Designing a minibinder against a bacterial carrier domain-containing protein

The target is a bacterial carrier domain-containing protein: MDTDLNNISVKIKRELSDFLGIDMEDVDDETSLKEDLHMDPASITDYIEILSKAGFDTDRLDLTEIETFGDLLEALSSHT

The starting minibinder is: PNKYEKLKELTKLMLETLEKPPRIILKAYEIKDKGEEVTEEELEKMIKTTKKIVDLYESWYPEKMKKIKKELEEILNL

Predicted starting complex, target first:
Amino acid sequence: MDTDLNNISVKIKRELSDFLGIDMEDVDDETSLKEDLHMDPASITDYIEILSKAGFDTDRLDLTEIETFGDLLEALSSHT
Amino acid sequence: PNKYEKLKELTKLMLETLEKPPRIILKAYEIKDKGEEVTEEELEKMIKTTKKIVDLYESWYPEKMKKIKKELEEILNL
């Protein structure tokens, strides 16, 4: 259980760090997509599409309720 | 009017309204270039994706998105 969540978190964080060109170590659960990473709606949307193509279930996400990386991770982990 | 035609009109309006639209809106607009039958399943997925984008943009830019949101609601009622 915890091992699977950790693997999912690492994959999601890697995609974000690659998308933004930053180090994975600069992102934690409290990191705000808007305030800390300076993402706008277009970049948030483009990143979510990247996750969808990587095989994550993004169909059930409510993007208006996702502020931090932790919010995103929780939403992707509790789908279905 | 069918949902496919209304979705194409909505995505055109989004491209005209948003100075920096996300890539998936560009992709949805280009559907007409494939020109063929889109399955109901594909269409519903496109509508769901468009709704997520509109909701996100509305939370940031409510005044700019007012007309776009109204057009989305018409699609959802079809």
């Amino acid at each position: 259980m915890d091992t699977d969540l950790n693997n999912i978190s690492v994959k999601i964080k890697r995609e974000l760090s690659d998308f933004l060109g930053i180090d994975m170590e600069d992102v934690d659960d409290e990191t705000s997509l808007k305030e800390d990473l300076h993402m706008d709606p277009a970049s948030i949307t483009d990143y979510i599409e990247i996750l969808s193509k990587a095989g994550f279930d993004t169909d059930r996400l409510d993007l208006t309720e996702i502020e931090t990386f932790g919010d995103l991770l929780e939403a992707l982990s509790s789908h279905t | 009017p069918n949902k496919y035609e209304k979705l194409k009109e909505l995505t055109k309006l989004m491209l005209e309204t948003l100075e920096k639209p996300p890539r998936i809106i560009l992709k949805a607009y280009e559907i007409k270039d494939k020109g063929e039958e889109v399955t109901e399943e594909e269409l519903e997925k496109m509508i769901k994706t468009t709704k997520k984008i509109v909701d996100l943009y509305e939370s940031w830019y409510p005044e700019k998105m007012k007309k776009i949101k109204k057009e989305l609601e018409e699609i959802l009622n079809l």

All structures here are predicted, and each effect on binding is computed from the modelled interface rather than measured.

The first candidate, Y57H in the binder's third helix, is predicted to be tolerated. Tyr57 rests against the target's Pro41 and Ala42 and hydrogen-bonds to the Ala42 backbone. The smaller histidine keeps only the Pro41 contact, so the link to Ala42 looks dispensable. With nothing gained, the starting design remains the running best.

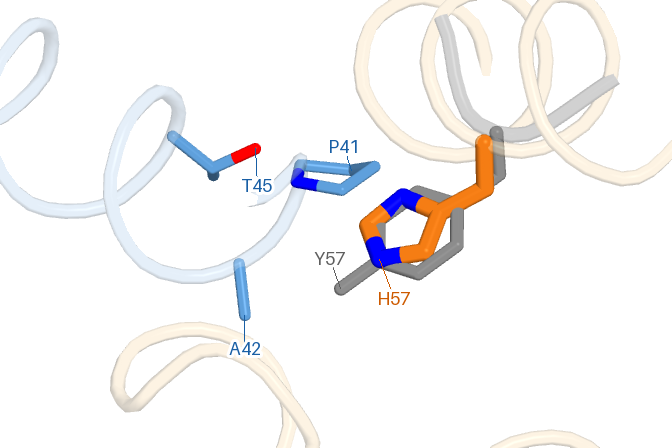
Y57H, with the old side chain in gray, the new one in orange and the target's Pro41, Ala42 and Thr45 in blue. The close-ups each come from a single predicted structure, whose polar contacts are dashed; the discussion ignores those that don't recur across predictions.

With Y57F at the same position, computed binding goes down, and the binder can no longer be placed reliably. Phenylalanine lacks the hydroxyl that can bond to the target's Ala42, but histidine gives up that bond at no cost. Perhaps the site simply prefers a ring with some polarity.

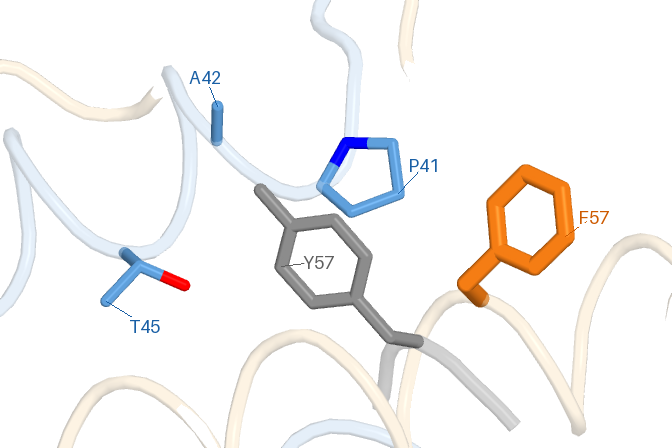
Y57F beside the target's Pro41, Ala42 and Thr45.

T49K, further back along helix 3, leaves predicted binding about the same. Thr49 has no consistent partner, whereas the longer, positive lysine forms a salt bridge with the target's Glu49. The binder's Lys52 also gains a hydrogen bond to the target's Leu61 backbone. The cost of drawing these polar groups out of water may cancel the benefit, and the mutation is not kept.

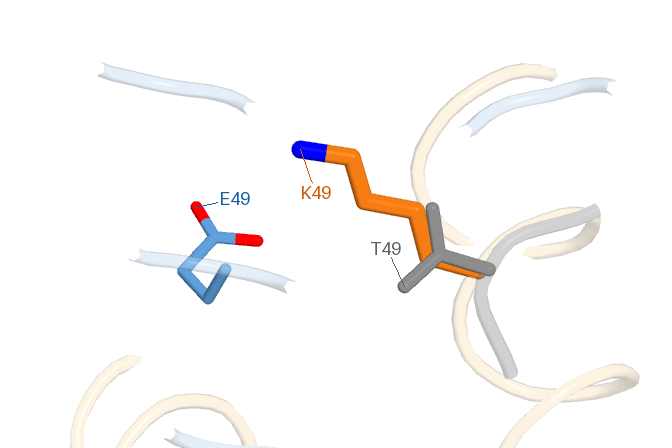
T49K with the target's Glu49.

The candidate K27R/K52A/D55F/Y61L is predicted to bind far worse, and yields no convincing complex. Alanine cannot make Lys52's hydrogen bonds to the target backbone at Thr58 and Asp59, and leucine replaces the aromatic ring that lies against the target's Pro41. Arg27 retains a positive charge that sits near the target's Lys53, while Phe55 adds bulk near its Thr64. Any of these could contribute.

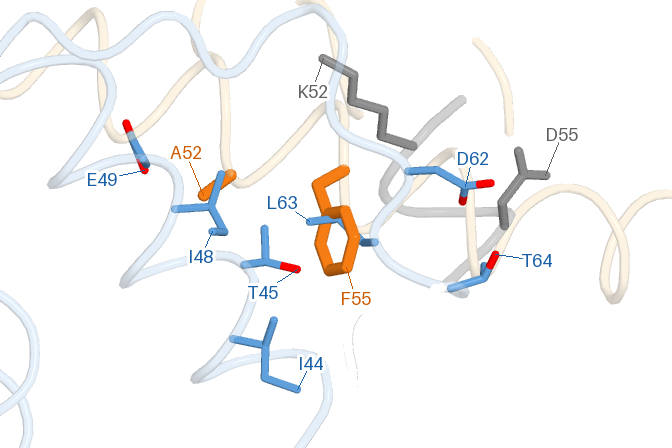
K52A and D55F laid onto the earlier design's pose, with target residues including Ile44, Leu63 and Thr64.

For K20R/K48N/Y57H, predicted binding is weaker. In the loop before helix 2, Lys20 forms a salt bridge with the target's Asp40; the arginine instead lies against its Ala42 and pairs with its Asp46. Asn48 finds no regular partner, His57 gives up the target's Ala42, and Lys52 loses its packing against the target's Asp59. Leaving Asp40 unpaired may be the cost, though this combination cannot establish that.

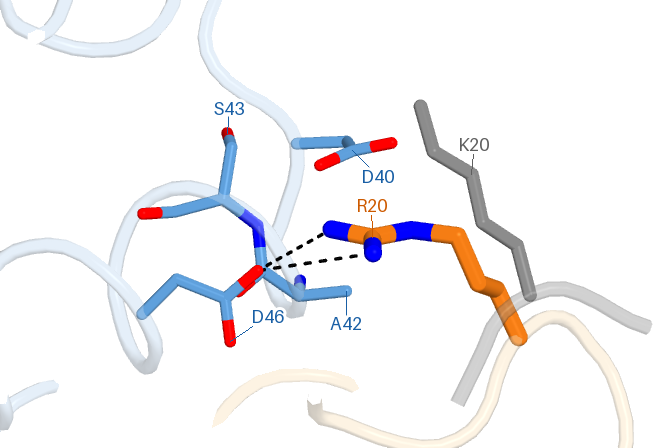
K20R among the target's Asp40, Ala42, Ser43 and Asp46.

P21E/R23K/I24N/Y61I is predicted to be very damaging, with no dependable binding mode. Around the start of helix 2, a rigid proline becomes a glutamate near an acidic stretch of the target, and Ile24, which leans on the target's Glu49, turns polar. The binder's Arg23 and Tyr61, which meet the target's Asp46 and Pro41 respectively, change as well. A looser loop and poorer packing are both plausible causes.

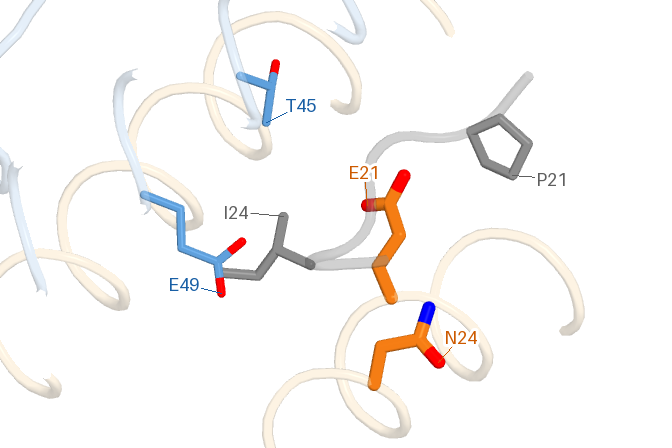
I24N and P21E laid onto the earlier design's pose, with the target's Thr45 and Glu49.

With K20I/I24P/K45I/L56D, computed binding drops sharply and the binder's position becomes uncertain. Leu56 on helix 3 sits in a hydrophobic patch formed by the target's Pro41, Ile44 and Leu63, where burying an aspartate should be costly. However, Ile20 also removes the charge that pairs with the target's Asp40, and Pro24 may distort helix 2, so L56D cannot take all the blame.

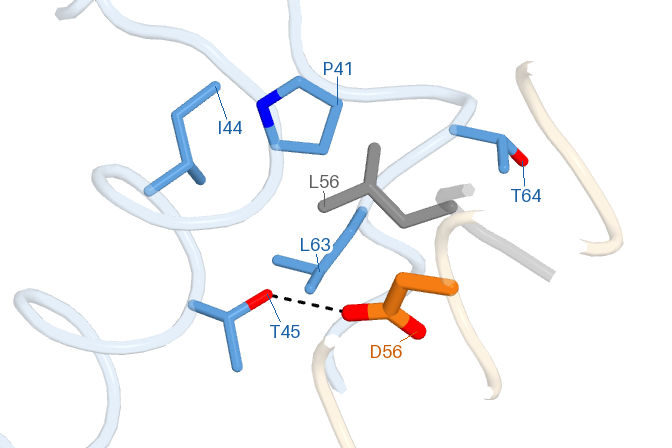
L56D with the target's Pro41, Ile44, Thr45, Leu63 and Thr64.

W60F, at the end of helix 3, is predicted to bind about as well as the running best. Tryptophan covers the target's Lys34, Asp40 and Pro41, and phenylalanine keeps those contacts while also reaching its Ile44. A smaller aromatic ring seems sufficient here, but it offers no advantage and Trp60 stays.

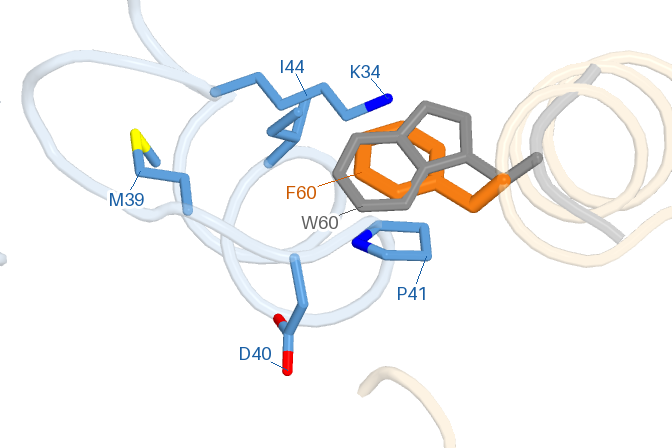
W60F beside the target's Lys34, Met39, Asp40, Pro41 and Ile44.

Next, K20Y/R23K/S59L/Y61V is predicted to impair binding severely. No clear docking emerges, so only the old contacts offer clues. Tyrosine cannot replace Lys20's salt bridge to the target's Asp40, and valine may be too short to reach its Pro41 as Tyr61 does. Those effects cannot be separated from the mutations at binder positions 23 and 59.

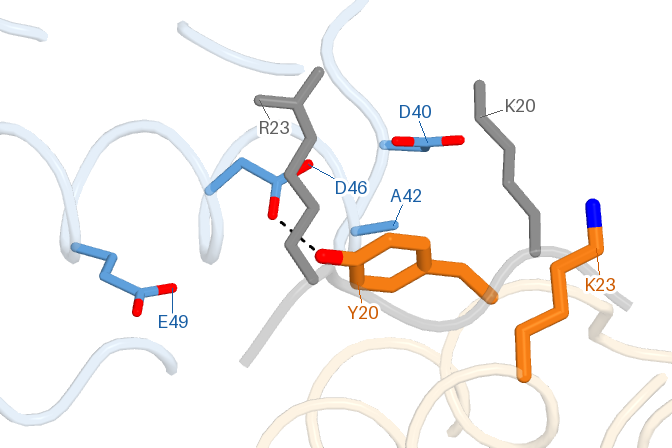
K20Y and R23K with the target's Asp40, Ala42, Asp46 and Glu49.

The single mutation S59N in helix 3 makes predicted binding much weaker, leaving no trustworthy arrangement of the two chains. Ser59 only grazes the target's Thr64, so the contacts do not explain so large an effect. The starting design is still the running best.

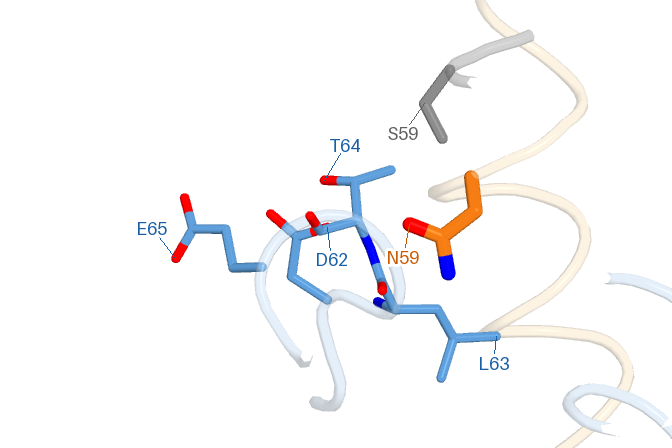
S59N laid onto the earlier design's pose, near the target's Asp62, Leu63, Thr64 and Glu65.

With K48N/T49K/K52Q/Y57H, all in helix 3, computed binding goes up, and this candidate becomes the running best. Asn48 hydrogen-bonds to the target's Asp59 backbone, Lys49 pairs with its Glu49, and His57 rests on its Pro41. Gln52 keeps the lysine's bonds to the target backbone at Thr58 and Asp59 and extends them to Leu61. Amides can both donate and accept hydrogen bonds, which suits an exposed loop backbone. K52Q is the only mutation not seen earlier, but it is not isolated, and the gain may need the combination.

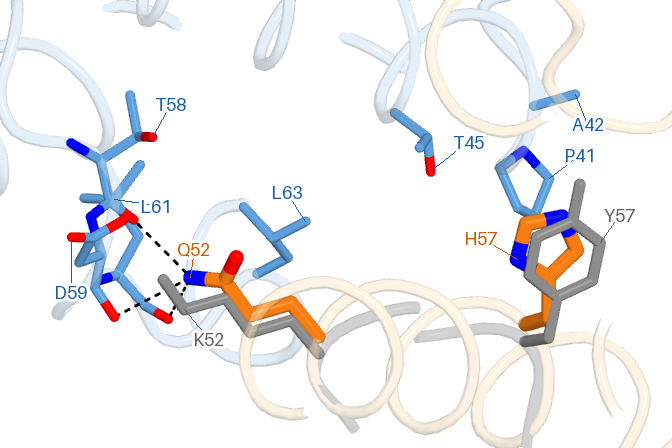
K52Q and Y57H with target residues including Pro41, Ala42, Thr58, Asp59 and Leu61.

On that background, D55I/L56M/S59Q is predicted to bind worse. Met56 occupies the same target patch as leucine, at Pro41, Ile44 and Leu63, while Ile55 and Gln59 merely brush the target's Leu63 and Thr64. The binder's Trp60 gains contact with the target's Ile44, but Gln52 loses its bond to the Asp59 backbone. Helix 3 may be sitting a little differently, at the expense of its hold on the target loop.

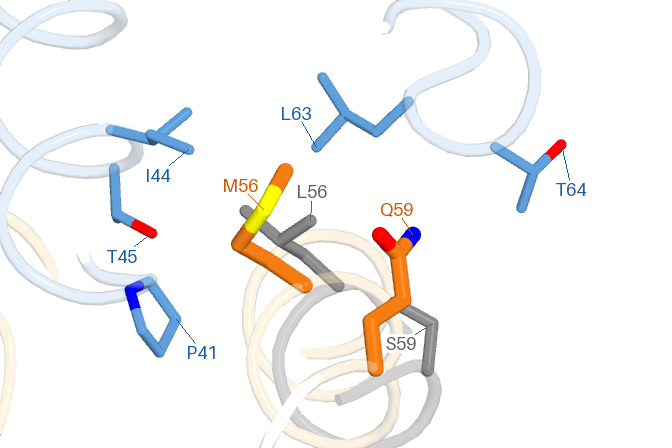
L56M and S59Q with the target's Pro41, Ile44, Thr45, Leu63 and Thr64.

K20R, now on its own, is predicted to be advantageous and is carried forward. Arginine keeps the salt bridge to the target's Asp40, lies against its Ala42 and hydrogen-bonds to its Ser43, as a broad guanidinium group is well able to do. This apparently outweighs the loss of the bonds from Asn48 and Gln52 to the target's Asp59, and the approach of Lys27 to its like-charged Lys53. In the earlier combination Arg20 paired with the target's Asp46 instead, so its value may depend on the rest of the binder.

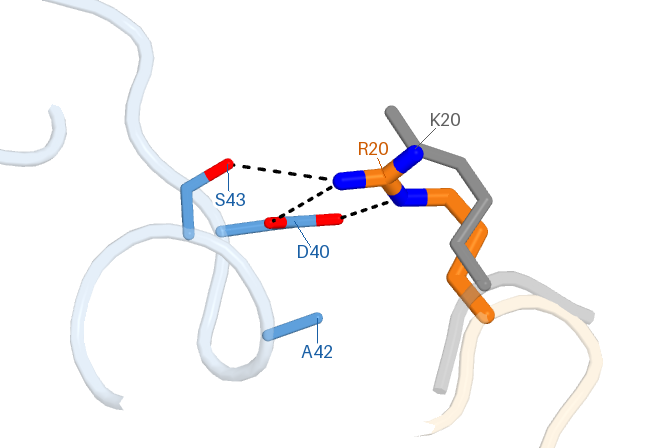
K20R beside the target's Asp40, Ala42 and Ser43.

I24S/K49E/S59R/Y61I sends computed binding far down, and no well-defined complex results. Lys49 hydrogen-bonds to the target's Thr58 in the running best, and a glutamate there could be repelled by the target's Glu49 and Asp59. The candidate also shrinks Ile24, takes the Tyr61 ring off the target's Pro41 and replaces Ser59, which has already proved sensitive. Several losses may be adding up.

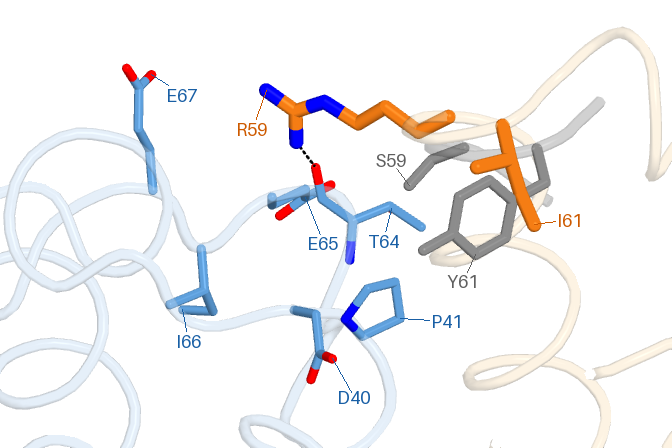
S59R and Y61I with target residues including Asp40, Pro41, Thr64 and Glu65.

R20K/Q52K/H57Y restores three starting residues, and predicted binding is much weaker. Tyr57 regains its packing and hydrogen bond with the target's Ala42, but Lys20 only skims that residue and makes no bridge to Asp40. Lys52 bonds to the target's Asp59 backbone, giving up glutamine's hold on Thr58, Leu61 and Leu63, and the binder's Lys49 loses Thr58 too. Since tyrosine and histidine were interchangeable earlier, positions 20 and 52 are the likelier causes.

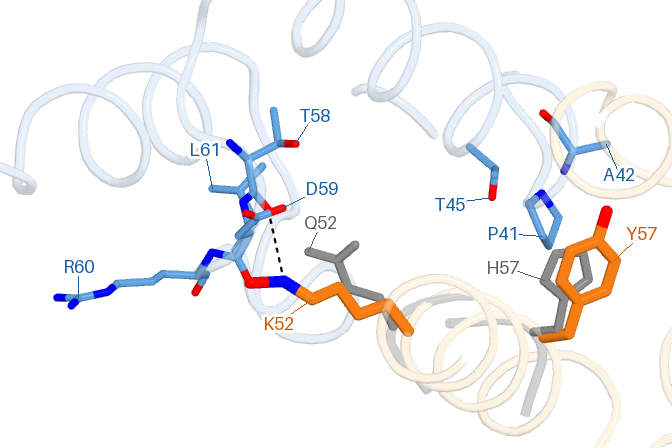
Q52K and H57Y with target residues including Pro41, Ala42, Thr58, Asp59 and Leu61.

The candidate P22D/Q52K/M65I/K67E is predicted to be strongly damaging, with no reliable placement on the target. The binder's Pro22 nestles against the target's Ala42 and Thr45, and aspartate would trade that compact ring for a negative charge near the target's Asp40 and Asp46. The Gln52 amide is lost again as well. Met65 and Lys67 in helix 4 make no lasting target contact, so any effect from them is probably indirect.

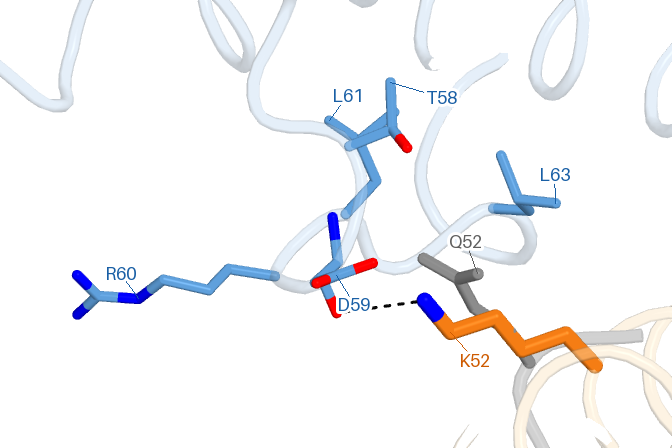
Q52K with the target's Thr58, Asp59, Arg60, Leu61 and Leu63.

R23H/I24H/L56W/S59L is predicted to bind far worse, and its docking is again unresolved. Tryptophan is hydrophobic but may be too bulky for the space Leu56 fills among the target's Pro41, Ile44 and Leu63. The histidines alter the start of helix 2, where Arg23 lies along the target's Asp46, and Ser59 is replaced too, so crowding is only one possible explanation.

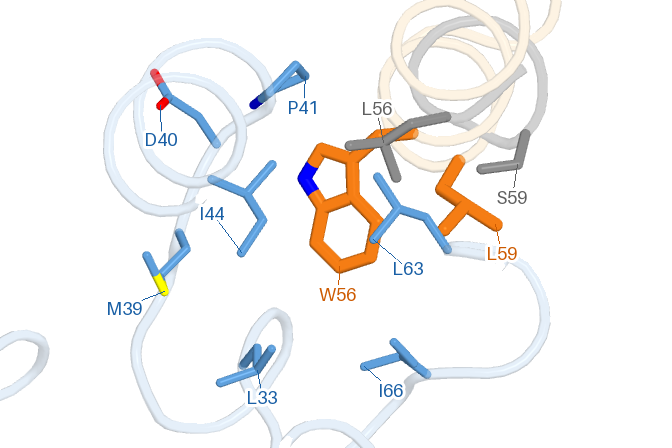
L56W and S59L among target residues including Pro41, Ile44, Leu63 and Ile66.

E30K/E37K/I53A is predicted to improve binding greatly, and becomes the running best. Ile53 in helix 3 presses on the target's Thr45, which alanine hardly reaches. Meanwhile Asn48 and Gln52 recover their bonds to the target's Asp59 backbone, and Lys49 leaves the target's Thr58 to lie against its Glu49. The smaller side chain may let the helix settle more snugly. Lys30 in helix 2 and Lys37 in the following loop have no regular target partners, but the charge reversals could attract this acidic target from a distance. Neither explanation is tested separately.

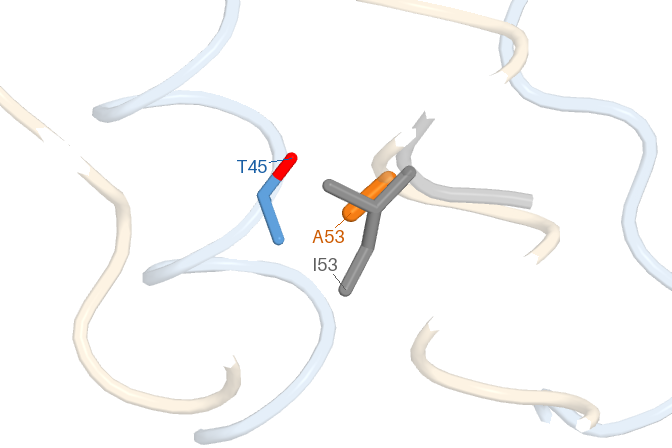
I53A beside the target's Thr45.

The best design overall carries K20R/E30K/E37K/K48N/T49K/K52Q/I53A/Y57H and is predicted to bind far better than the start. Its sequence is: PNKYEKLKELTKLMLETLERPPRIILKAYKIKDKGEKVTEEELEKMINKTKQAVDLHESWYPEKMKKIKKELEEILNL

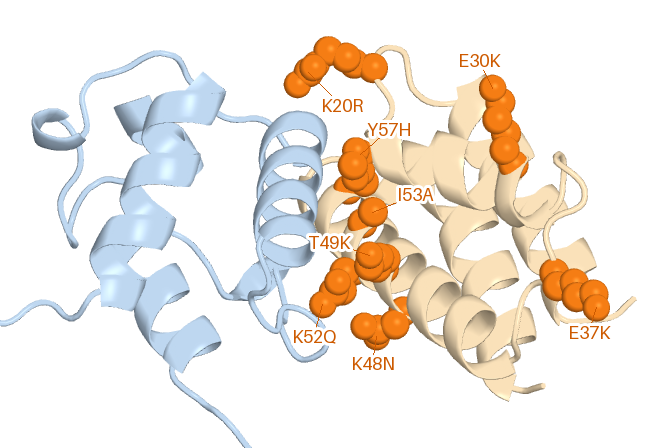
The whole final complex, with the target in pale blue, the binder in pale orange and the side chains that differ from the start as orange spheres.

The predictions favor a binder that covers the target's hydrophobic patch around Pro41, Ile44 and Leu63 and holds the polar groups on either side. At the centre they favor leucine at binder position 56, histidine or tyrosine at 57, and tryptophan or phenylalanine at 60, with Tyr61 also against Pro41. On one side, Arg20 engages the target's Asp40 and Ser43, Pro22 fits against its Ala42 and Thr45, and Arg23 and Ile24 meet its Asp46 and Glu49. On the other, amides at binder positions 48 and 52 bond to the target's loop backbone from Thr58 to Leu61, and Lys49 pairs with its Glu49. A small residue at 53 and a more positive surface are favored as a package.

The clearest things to avoid, by these predictions, are phenylalanine at binder position 57 and asparagine at 59, each damaging alone. Evidence from combinations also argues against a charged or very bulky residue at 56, acidic residues at 21, 22 or 49, losing the positive charge at 20, returning to lysine at 52, and replacing Tyr61 with an aliphatic side chain.